The target is the sulfur relay protein TusB from Photobacterium: MLHMIFSSPFQNRALQQCMAQLLPGDEILLLQDGVVAATAPGQLESVLTQGVAVYALDTDLLARGLAGRVVSEVEVIDHNRFVELTVCHPNCMKWA

The starting antibody Fv, with each chain numbered sequentially, is: VH: EVQLQQSGAELVKAGASVKLSCPASGLDFLQGFMHWVKQRPEQGLEWIGRIRPSNGNTKFDPKFQGKATITADTSSNTAYLQLSSLTSEDTAVYYCARSEVFTLAYWGQGTTLTVSS VL: DIQMTQSSSSFSVSLGDRVTITCKATEDVFDVLAWYQQKPGSAPRLLISGASKLETGVPSRFSGSGSGKDYTLSITSLQTEDVATYYCQQSYLLPETFGGGTKLEIK

The predicted pose of the binder on its target:
């Protein structure tokens, strides 16, 4: 399942609630204000401990001035790869 | 028990290419990154790059752009490092490693590459 | 790129000593720092993650501390099996980078 996170972990508990429901093979995509989590290694430790891939959209990072601050274990993706992820995961859950 | 069983030592002529292998077991090969690290004789450790086998995405230290290619075979759970246009500067031990929460938690035994003139 | 500096390349030490190895980053790495031990002829072994978290199976005489740009690995009561080279590594930002290493030698 693809979990799409739209809000900052510093604004609400969307990412925390998502982390409690992760299953093997799930992936996380950070979008909009959710990309703030890509700059905070402490916010991602639980996800990474579960072996879940974390992606962040390049345009959302750039719009927020965060492009140079993405932690090493988060993969930055463009729109083409965003579309590929949504196609490869026909089951998506949105968290805001 | 995680095992990274690297291929054996290589002796290769300058100017040639070589492909080193790292079969992995005891881990979920698709869920994480495989890394390569270089260590020249009596020198420190140098990070070469990594791959996420599930999507094939690679990242490299700029020093190794054009020198190194990293690939993965998900059917055999094997990561590969290919080095091109070999010179004496490429003579080193090459480690594969598996990261876990920002750290290189599991290491292969290393493959010694000797580049002869 | 973030550069990691270990100011001493080697130490001559005595058994039972307290040894402190330092590591300095060119910018804040937010505790995303690991310490490795490498014995001659062997692969590196992870000792410390997250600047201070002792890995399973690592003797309690090892400890990590520091924050920001400045980190330390300490060994209290040095043993003969601690003869090795020690490396710090940041993995906060790509490319991941290692310190130059600090070799311990027992007199």
């Amino acid at each position: 399942m693809l979990h799409m996170i739209f809000s900052s972990p510093f604004q609400n508990r969307a990412l925390q609630q998502c982390m409690a429901q992760l299953l093997p093979g799930d992936e996380i995509l950070l979008l909009q204000d959710g990309v703030v989590a890509a700059t905070a290694p402490g916010q991602l430790e639980s996800v990474l401990t579960q072996g879940v891939a974390v992606y962040a959209l390049d345009t959302d990072l750039l719009a927020r001035g965060l492009a140079g601050r993405v932690v090493s274990e988060v993969e930055v993706i463009d729109h083409n790869r965003f579309v590929e992820l949504t196609v490869c995961h026909p089951n998506c859950m949105k968290w805001a | 028990e995680v095992q990274l069983q690297q291929s054996g030592a290589e002796l290769v002529k300058a100017g040639a290419s070589v492909k080193l292998s790292c079969p992995a077991s005891g881990l979920d090969f698709l869920q994480g990154f495989m890394h390569w690290v270089k260590q020249r004789p009596e020198q420190g450790l140098e990070w070469i790059g990594r791959i996420r086998p599930s999507n094939g995405n690679t990242k490299f230290d700029p020093k190794f752009q054009g020198k190194a290619t990293i690939t993965a075979d998900t059917s055999s759970n094997t990561a590969y490092l290919q080095l091109s246009s070999l010179t004496s500067e490429d003579t080193a031990v090459y480690y594969c490693a598996r990261s876990e929460v920002f750290t290189l938690a599991y290491w292969g035994q290393g493959t010694t590459l000797t580049v002869s003139s | 790129d973030i550069q990691m500096t270990q100011s001493s390349s080697s130490f001559s030490v005595s058994l039972g000593d307290r040894v402190t190895i330092t590591c300095k980053a060119t910018e804040d790495v937010f505790d995303v720092l690991a310490w490795y031990q490498q014995k001659p002829g062997s692969a590196p072994r992870l000792l410390i993650s997250g600047a201070s978290k002792l890995e399973t199976g690592v003797p309690s005489r090892f400890s990590g501390s520091g924050s920001g740009k400045d980190y330390t690995l300490s060994i209290t009561s040095l043993q003969t099996e601690d003869v090795a080279t020690y490396y710090c590594q940041q993995s906060y930002l790509l490319p991941e980078t290692f310190g130059g290493g600090t070799k311990l030698e027992i007199k």

Nothing here rests on measurement; all structures and outcomes are computed.

## Trial 1: light 94

If light L94T is made, binding is likely to be comparable, so the starting sequence remains the working design. Threonine rests against target Ser72 as leucine does, suggesting that this contact needs no large hydrophobic side chain.

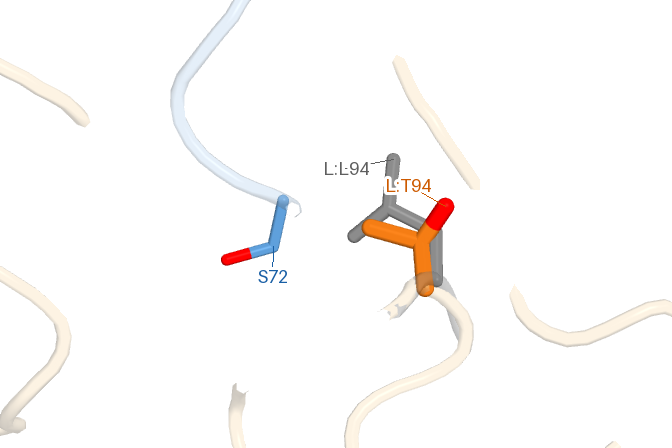
Light L94T beside target Ser72, with the old side chain gray, the new one orange and target residues blue. Throughout, dashed lines are the polar contacts of just the one model drawn; the description keeps to bonds found in a majority of the models.

## Trial 2: light 30

The light F30Q variant is predicted to gain affinity and becomes the working design. In CDR-L1, phenylalanine makes no steady target contact, and glutamine only grazes target Pro41. That hardly explains the gain, though a polar amide may suit the interface rim better than an unused aromatic ring.

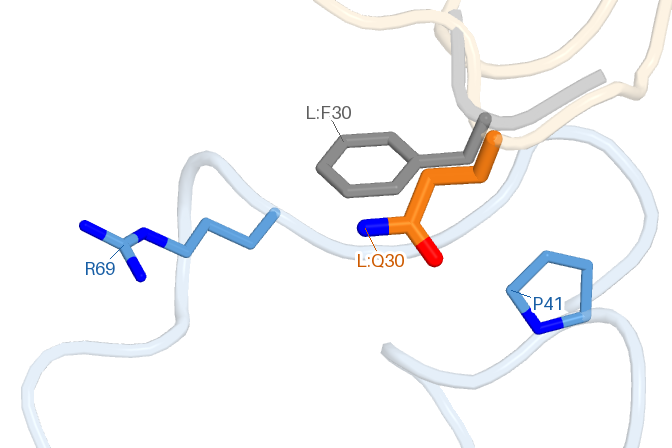
Light F30Q with target Pro41 and Arg69.

## Trial 3: light 51

In this binder, light A51G does not alter predicted binding and is left out. Neither residue at this CDR-L2 position engages the target, so removing the methyl group costs no contact.

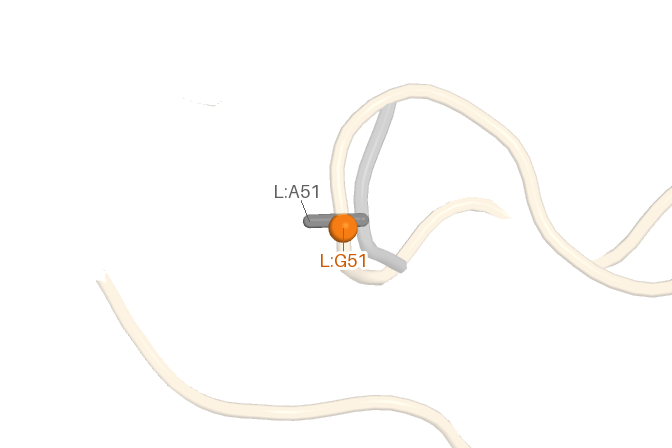
Light A51G, with no target residue near enough to draw.

## Trial 4: heavy 57 and 103, light 96

Heavy N57A/T103A with light E96L likely leaves complex formation unaffected and is not kept. Heavy 57 loses its hydrogen bond to target Glu75, and heavy Arg52 comes off target Ala53. Heavy 103 and light 96 still only brush target Glu73 and Ser72, respectively. The lost hydrogen bond looks dispensable, unless the other substitutions compensate.

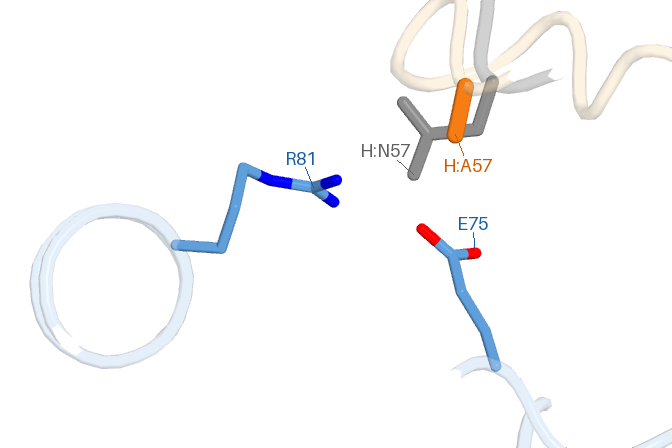
Heavy N57A with target Glu75 and Arg81.

## Trial 5: heavy 52, light 30 and 91

With heavy R52N and light Q30N/S91G, binding is likely to be poorer, and the working design stands. In CDR-H2, heavy Arg52 lies against target Ala53 and Glu75 and forms a salt bridge with the latter; asparagine offers just a neutral hydrogen bond to Glu75. Light 30 still grazes target Pro41, and light 91 keeps its backbone hydrogen bond to target Ser72. The missing charge pair is a plausible cause, but it is not isolated.

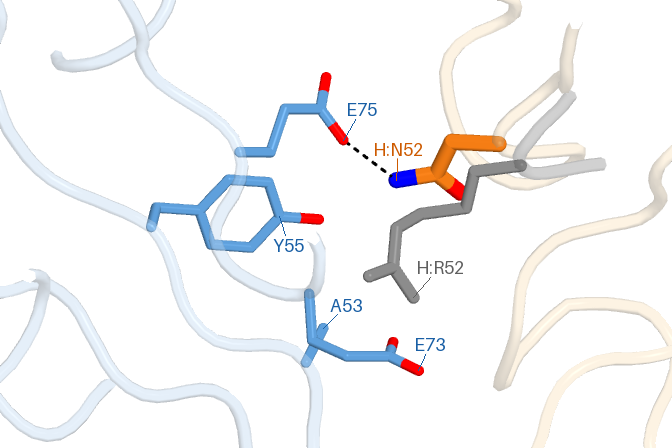
Heavy R52N with target Ala53, Tyr55, Glu73 and Glu75.

## Trial 6: heavy 101, light 93 and 94

The variant combining heavy V101I with light L93G/L94P is expected to lose a great deal of affinity and is dropped. In CDR-H3, isoleucine keeps target Thr49 but exchanges hydrophobic Leu48 for charged Glu45. Light Gly93 gives up leucine's packing against target Arg69, while light Pro94 still meets target Ser72.

Heavy Phe102 also loses target Val71, and heavy Asn55 its bond to target Glu75. New contacts, including light Gln30 with target Thr39 and Pro41, apparently cannot offset these scattered losses.

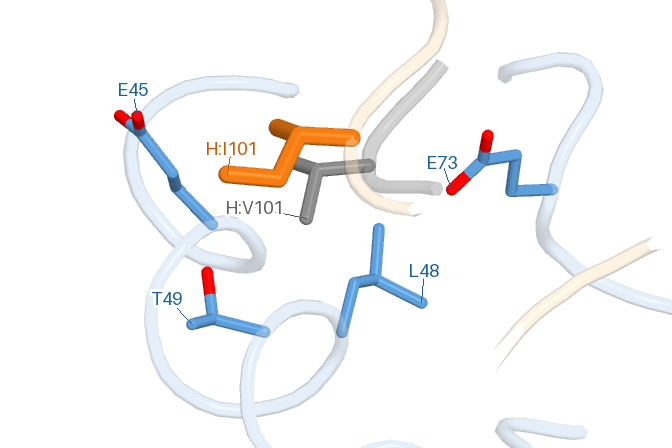
Heavy V101I with target Glu45, Leu48, Thr49 and Glu73.

## Trial 7: heavy 101

Here heavy V101Q reduces predicted binding, so valine stays. Glutamine touches and hydrogen-bonds to target Thr49 but lets go of Leu48. This helical patch seems to reward a compact hydrophobic fit more than an added polar bond.

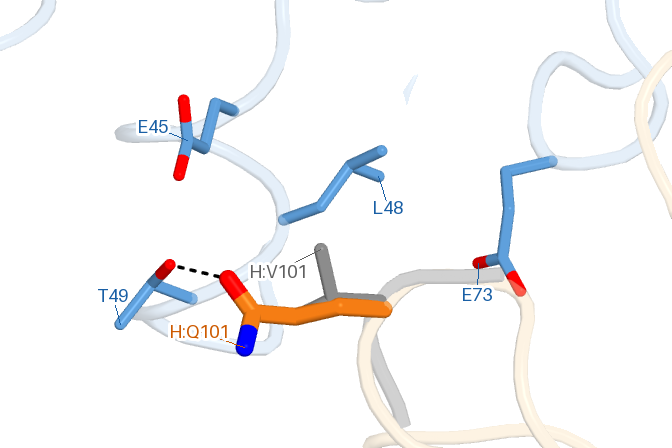
Heavy V101Q with target Glu45, Leu48, Thr49 and Glu73.

## Trial 8: heavy 52 and 103, light 92

Heavy R52S/T103Y with light Y92T likely disfavors complex formation and is set aside. Heavy Ser52 loses the salt bridge to target Glu75, and heavy Tyr103 finds no steady partner. Light Thr92 keeps the main-chain bond to target Ser72 but lacks the ring that covered Pro41 and Val71. Either the lost charge or the lost ring could be responsible, and light Gln30 reaching target Thr39 and Pro41 does not rescue the variant.

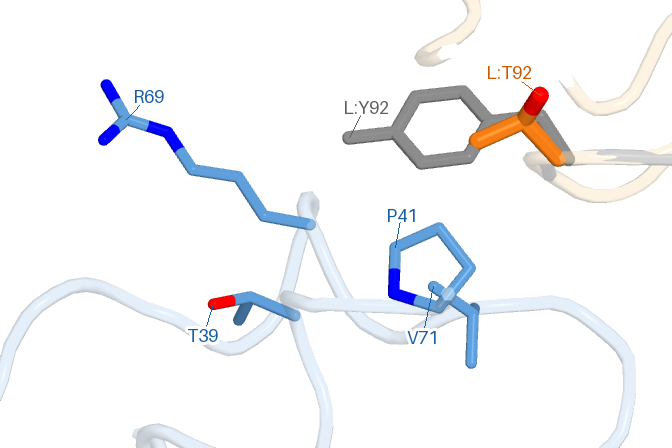
Light Y92T with target Thr39, Pro41, Arg69 and Val71.

## Trial 9: heavy 55 and 99, light 92

If heavy N55S/S99V and light Y92H are made, binding is likely to be better, and all three enter the working design. Heavy Ser55 preserves the hydrogen bond to target Glu75. Heavy Val99 packs against target Glu73, which serine only skimmed. Light His92 gives up target Val71 but retains Pro41 and the main-chain bond to Ser72.

Around them, heavy Val101 gains a backbone hydrogen bond to target Glu73, and light Gln30 settles onto target Pro41. Heavy Asn57 now packs against target Glu75 instead of hydrogen-bonding to it, and heavy Arg52 leaves target Ala53. A closer fit around Glu73 may contribute, though no single substitution can take the credit.

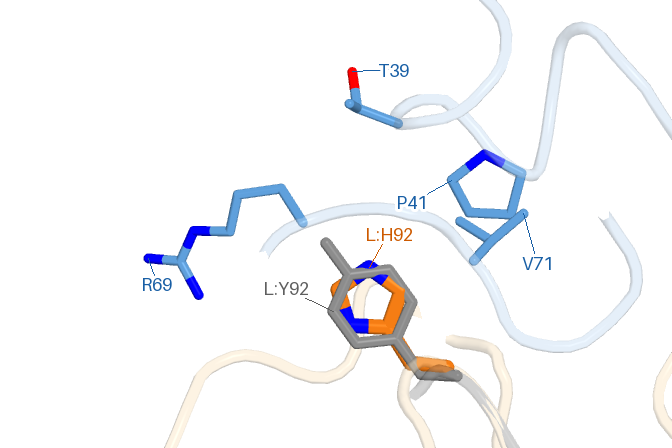
Light Y92H with target Thr39, Pro41, Arg69 and Val71.

## Trial 10: heavy 99

The heavy V99Y variant is predicted to lose affinity sharply, so valine is retained. Tyrosine still contacts target Glu73 and adds a hydrogen bond to Ser72, while heavy Arg52 reaches the Glu73 backbone. However, heavy Val101 loses target Leu48 and heavy Phe102 loses target Val71. The bulky ring probably displaces CDR-H3 from its hydrophobic footing.

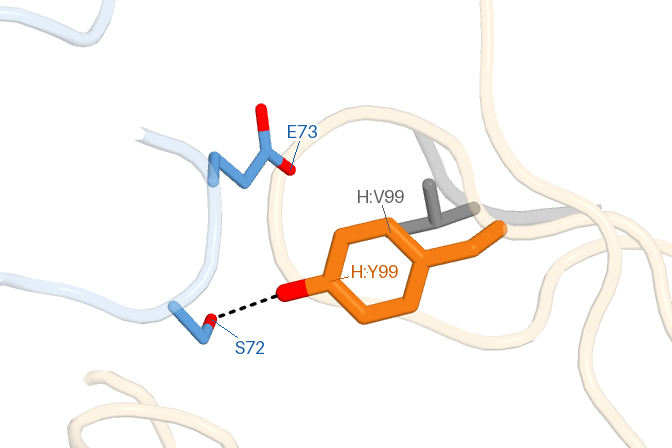
Heavy V99Y with target Ser72 and Glu73.

## Trial 11: light 53

Light K53R does not alter modelled binding and is not carried forward. Arginine forms a salt bridge with target Glu45, where lysine had no steady contact. A peripheral charge pair may barely repay the cost of shedding water and ordering a long side chain.

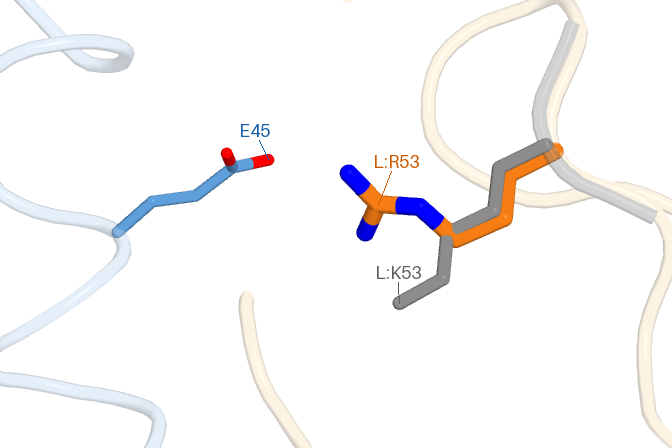
Light K53R with target Glu45.

## Trial 12: heavy 55, light 30 and 93

Heavy S55N with light Q30W/L93Y likely disfavors complex formation strongly and is discarded. Light Trp30 gives up glutamine's contact with target Pro41 and its hydrogen bond to the Thr39 backbone, and merely brushes Arg69. Light Tyr93 spreads over target Arg69 and Val70, and heavy Asn55 bonds to target Tyr55 as well as Glu75.

Despite further new heavy-chain contacts, heavy Val99 and Val101 lose their hold on target Glu73. The larger side chains may shift the whole Fv, though their effects cannot be separated.

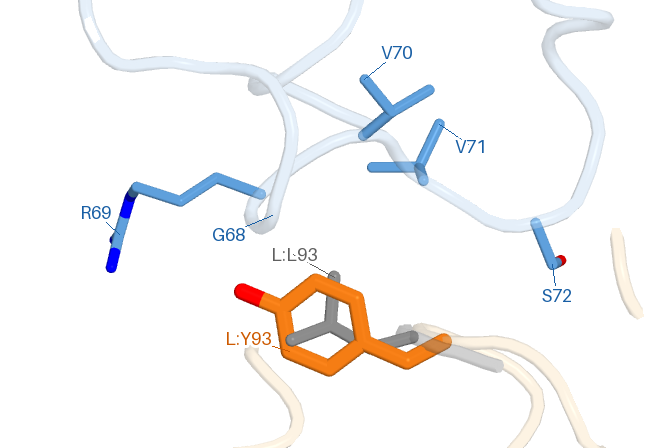
Light L93Y with target Gly68, Arg69, Val70, Val71 and Ser72.

## Trial 13: light 96

If light E96L is made alone, binding is likely to be comparable, and glutamate stays. Both side chains only skim target Ser72, so charge at this CDR-L3 position seems to matter little.

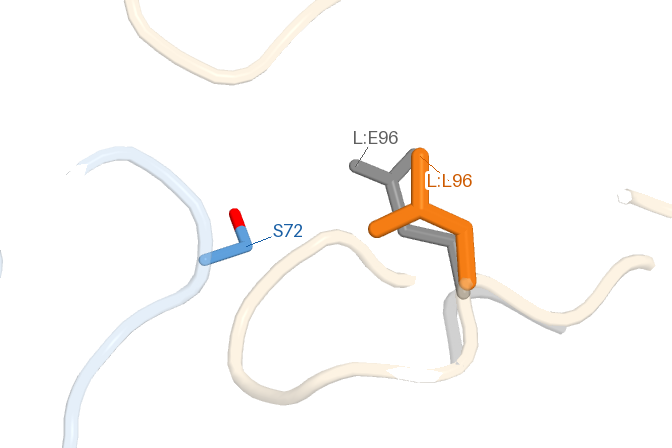
Light E96L with target Ser72.

## Trial 14: heavy 50

The heavy R50I variant is expected to lose much of its affinity and is not adopted. Heavy Arg50 hydrogen-bonds to the backbone of target Ser72, which an isoleucine side chain cannot do. The variant has no reliably predicted pose, so its contacts cannot be read.

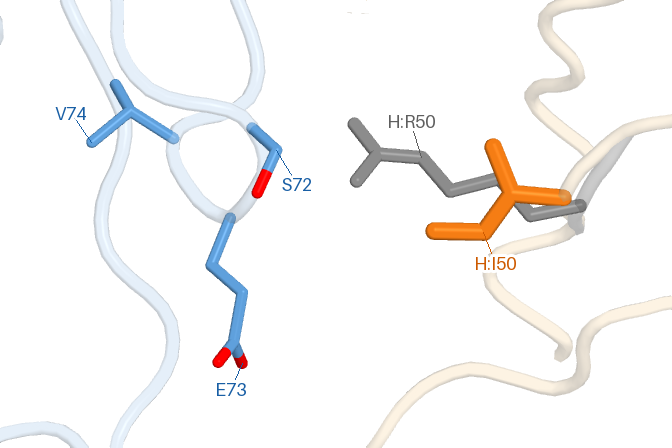
Heavy R50I laid onto the working design's pose, with target Ser72, Glu73 and Val74.

## Trial 15: heavy 50

In this binder, heavy R50E greatly reduces predicted binding, so arginine remains. Glutamate makes no steady target contact, heavy Asn57 leaves target Glu75, and heavy Val101 loses its bond to target Glu73. Since both hydrophobic and acidic replacements fare badly, arginine's long reach as a hydrogen-bond donor probably matters, perhaps helped by its positive charge near this acidic stretch.

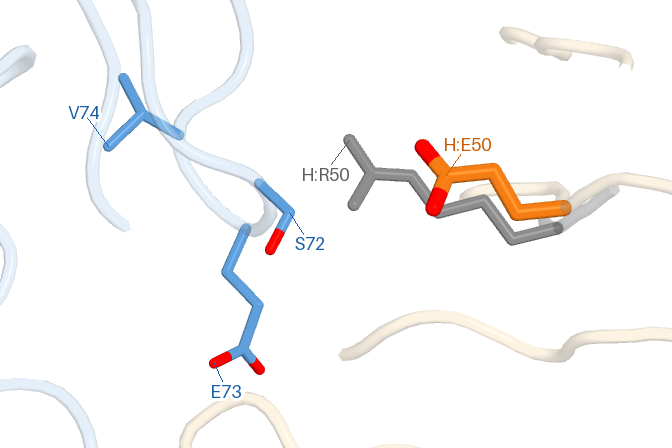
Heavy R50E with target Ser72, Glu73 and Val74.

## Trial 16: heavy 101 and 102, light 91

Heavy V101K/F102Y with light S91D likely disfavors complex formation severely, and the working design is unchanged. The original residues hold target Pro41, Leu48, Thr49, Val71, Ser72 and Glu73 between them. Two charges and a hydroxyl may be hard to bury here, but without a dependable pose this remains conjecture.

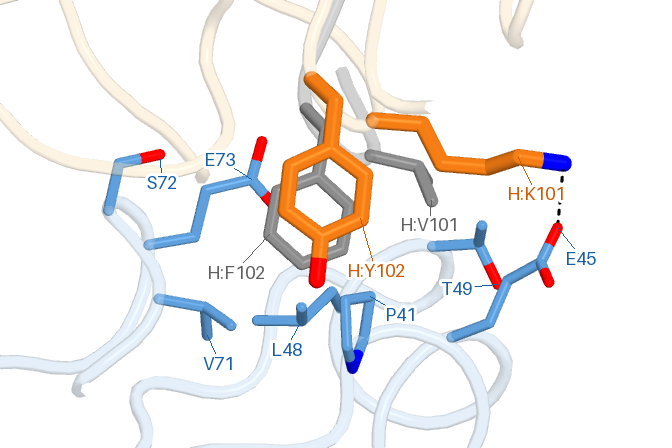
Heavy V101K/F102Y with target Pro41, Glu45, Leu48, Thr49, Val71, Ser72 and Glu73.

## Trial 17: heavy 99

With heavy V99N, binding is likely to be comparable, and valine stays. Asparagine hydrogen-bonds to target Glu73 instead of packing against it, while heavy Val101 loses its backbone bond to that residue. Set beside tyrosine, this suggests that size matters more than polarity here.

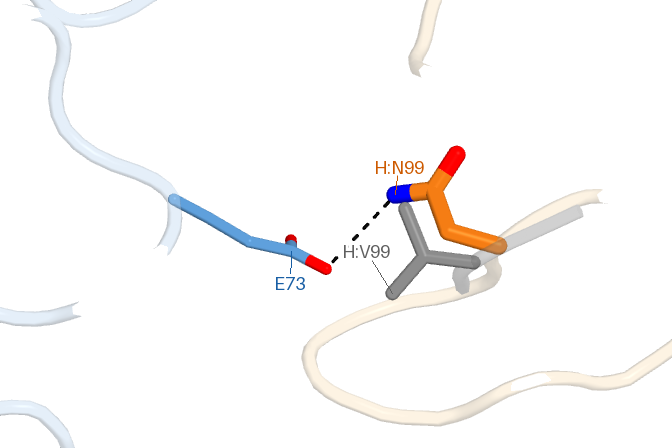
Heavy V99N with target Glu73.

## Trial 18: heavy 31 and 101, light 91

The variant with heavy Q31L/V101L and light S91K is predicted to lose affinity heavily and is not kept. Heavy Leu101 moves onto target Glu45, abandoning Leu48, Thr49 and the bond to Glu73, and heavy Val99 also loses target Glu73. Heavy 31 has only glancing contacts before and after, and light Lys91 keeps the backbone bond to target Ser72. Losing Leu48 echoes the isoleucine and glutamine variants, although the other substitutions may contribute.

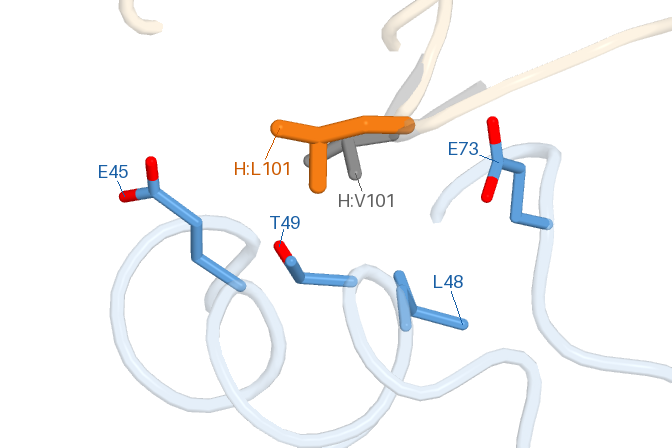
Heavy V101L with target Glu45, Leu48, Thr49 and Glu73.

## What this target wants

The best design carries heavy N55S/S99V and light F30Q/Y92H, and is predicted to bind far better than the start, with a confidently modelled interface: VH: EVQLQQSGAELVKAGASVKLSCPASGLDFLQGFMHWVKQRPEQGLEWIGRIRPSSGNTKFDPKFQGKATITADTSSNTAYLQLSSLTSEDTAVYYCARVEVFTLAYWGQGTTLTVSS VL: DIQMTQSSSSFSVSLGDRVTITCKATEDVQDVLAWYQQKPGSAPRLLISGASKLETGVPSRFSGSGSGKDYTLSITSLQTEDVATYYCQQSHLLPETFGGGTKLEIK

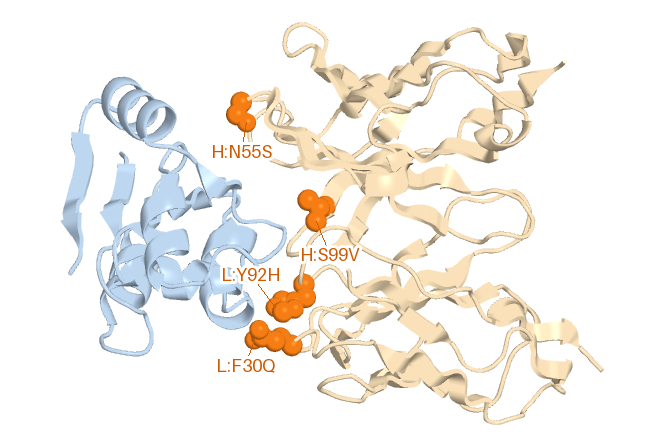
The final complex, with the target pale blue, the binder pale orange and side chains that differ from the start as orange spheres.

The predictions favor a close hydrophobic fit in CDR-H3, with heavy Val101 on target Leu48 and Thr49, and heavy Phe102 across target Pro41, Leu48, Val71 and Glu73. Heavy 99 suits a modest side chain, valine or asparagine.

They also favor a polar grip on target Ser72 through Glu75. Heavy Arg50 and the backbones of light 91 and 92 hold Ser72, while heavy Arg52 and a small donor at heavy 55 meet Glu75. Around target Pro41, the preferred design has glutamine at light 30 and a ring at light 92, with light Leu93 nearby against target Arg69. Light 51, 53, 94 and 96 tolerate the substitutions tried.

The predictions argue against replacing heavy Arg50, putting a bulky ring at heavy 99 or lengthening heavy 101, and, less directly, against removing heavy Arg52. An extra hydrogen bond appears a poor trade when it costs the packing on target Leu48 or Val71.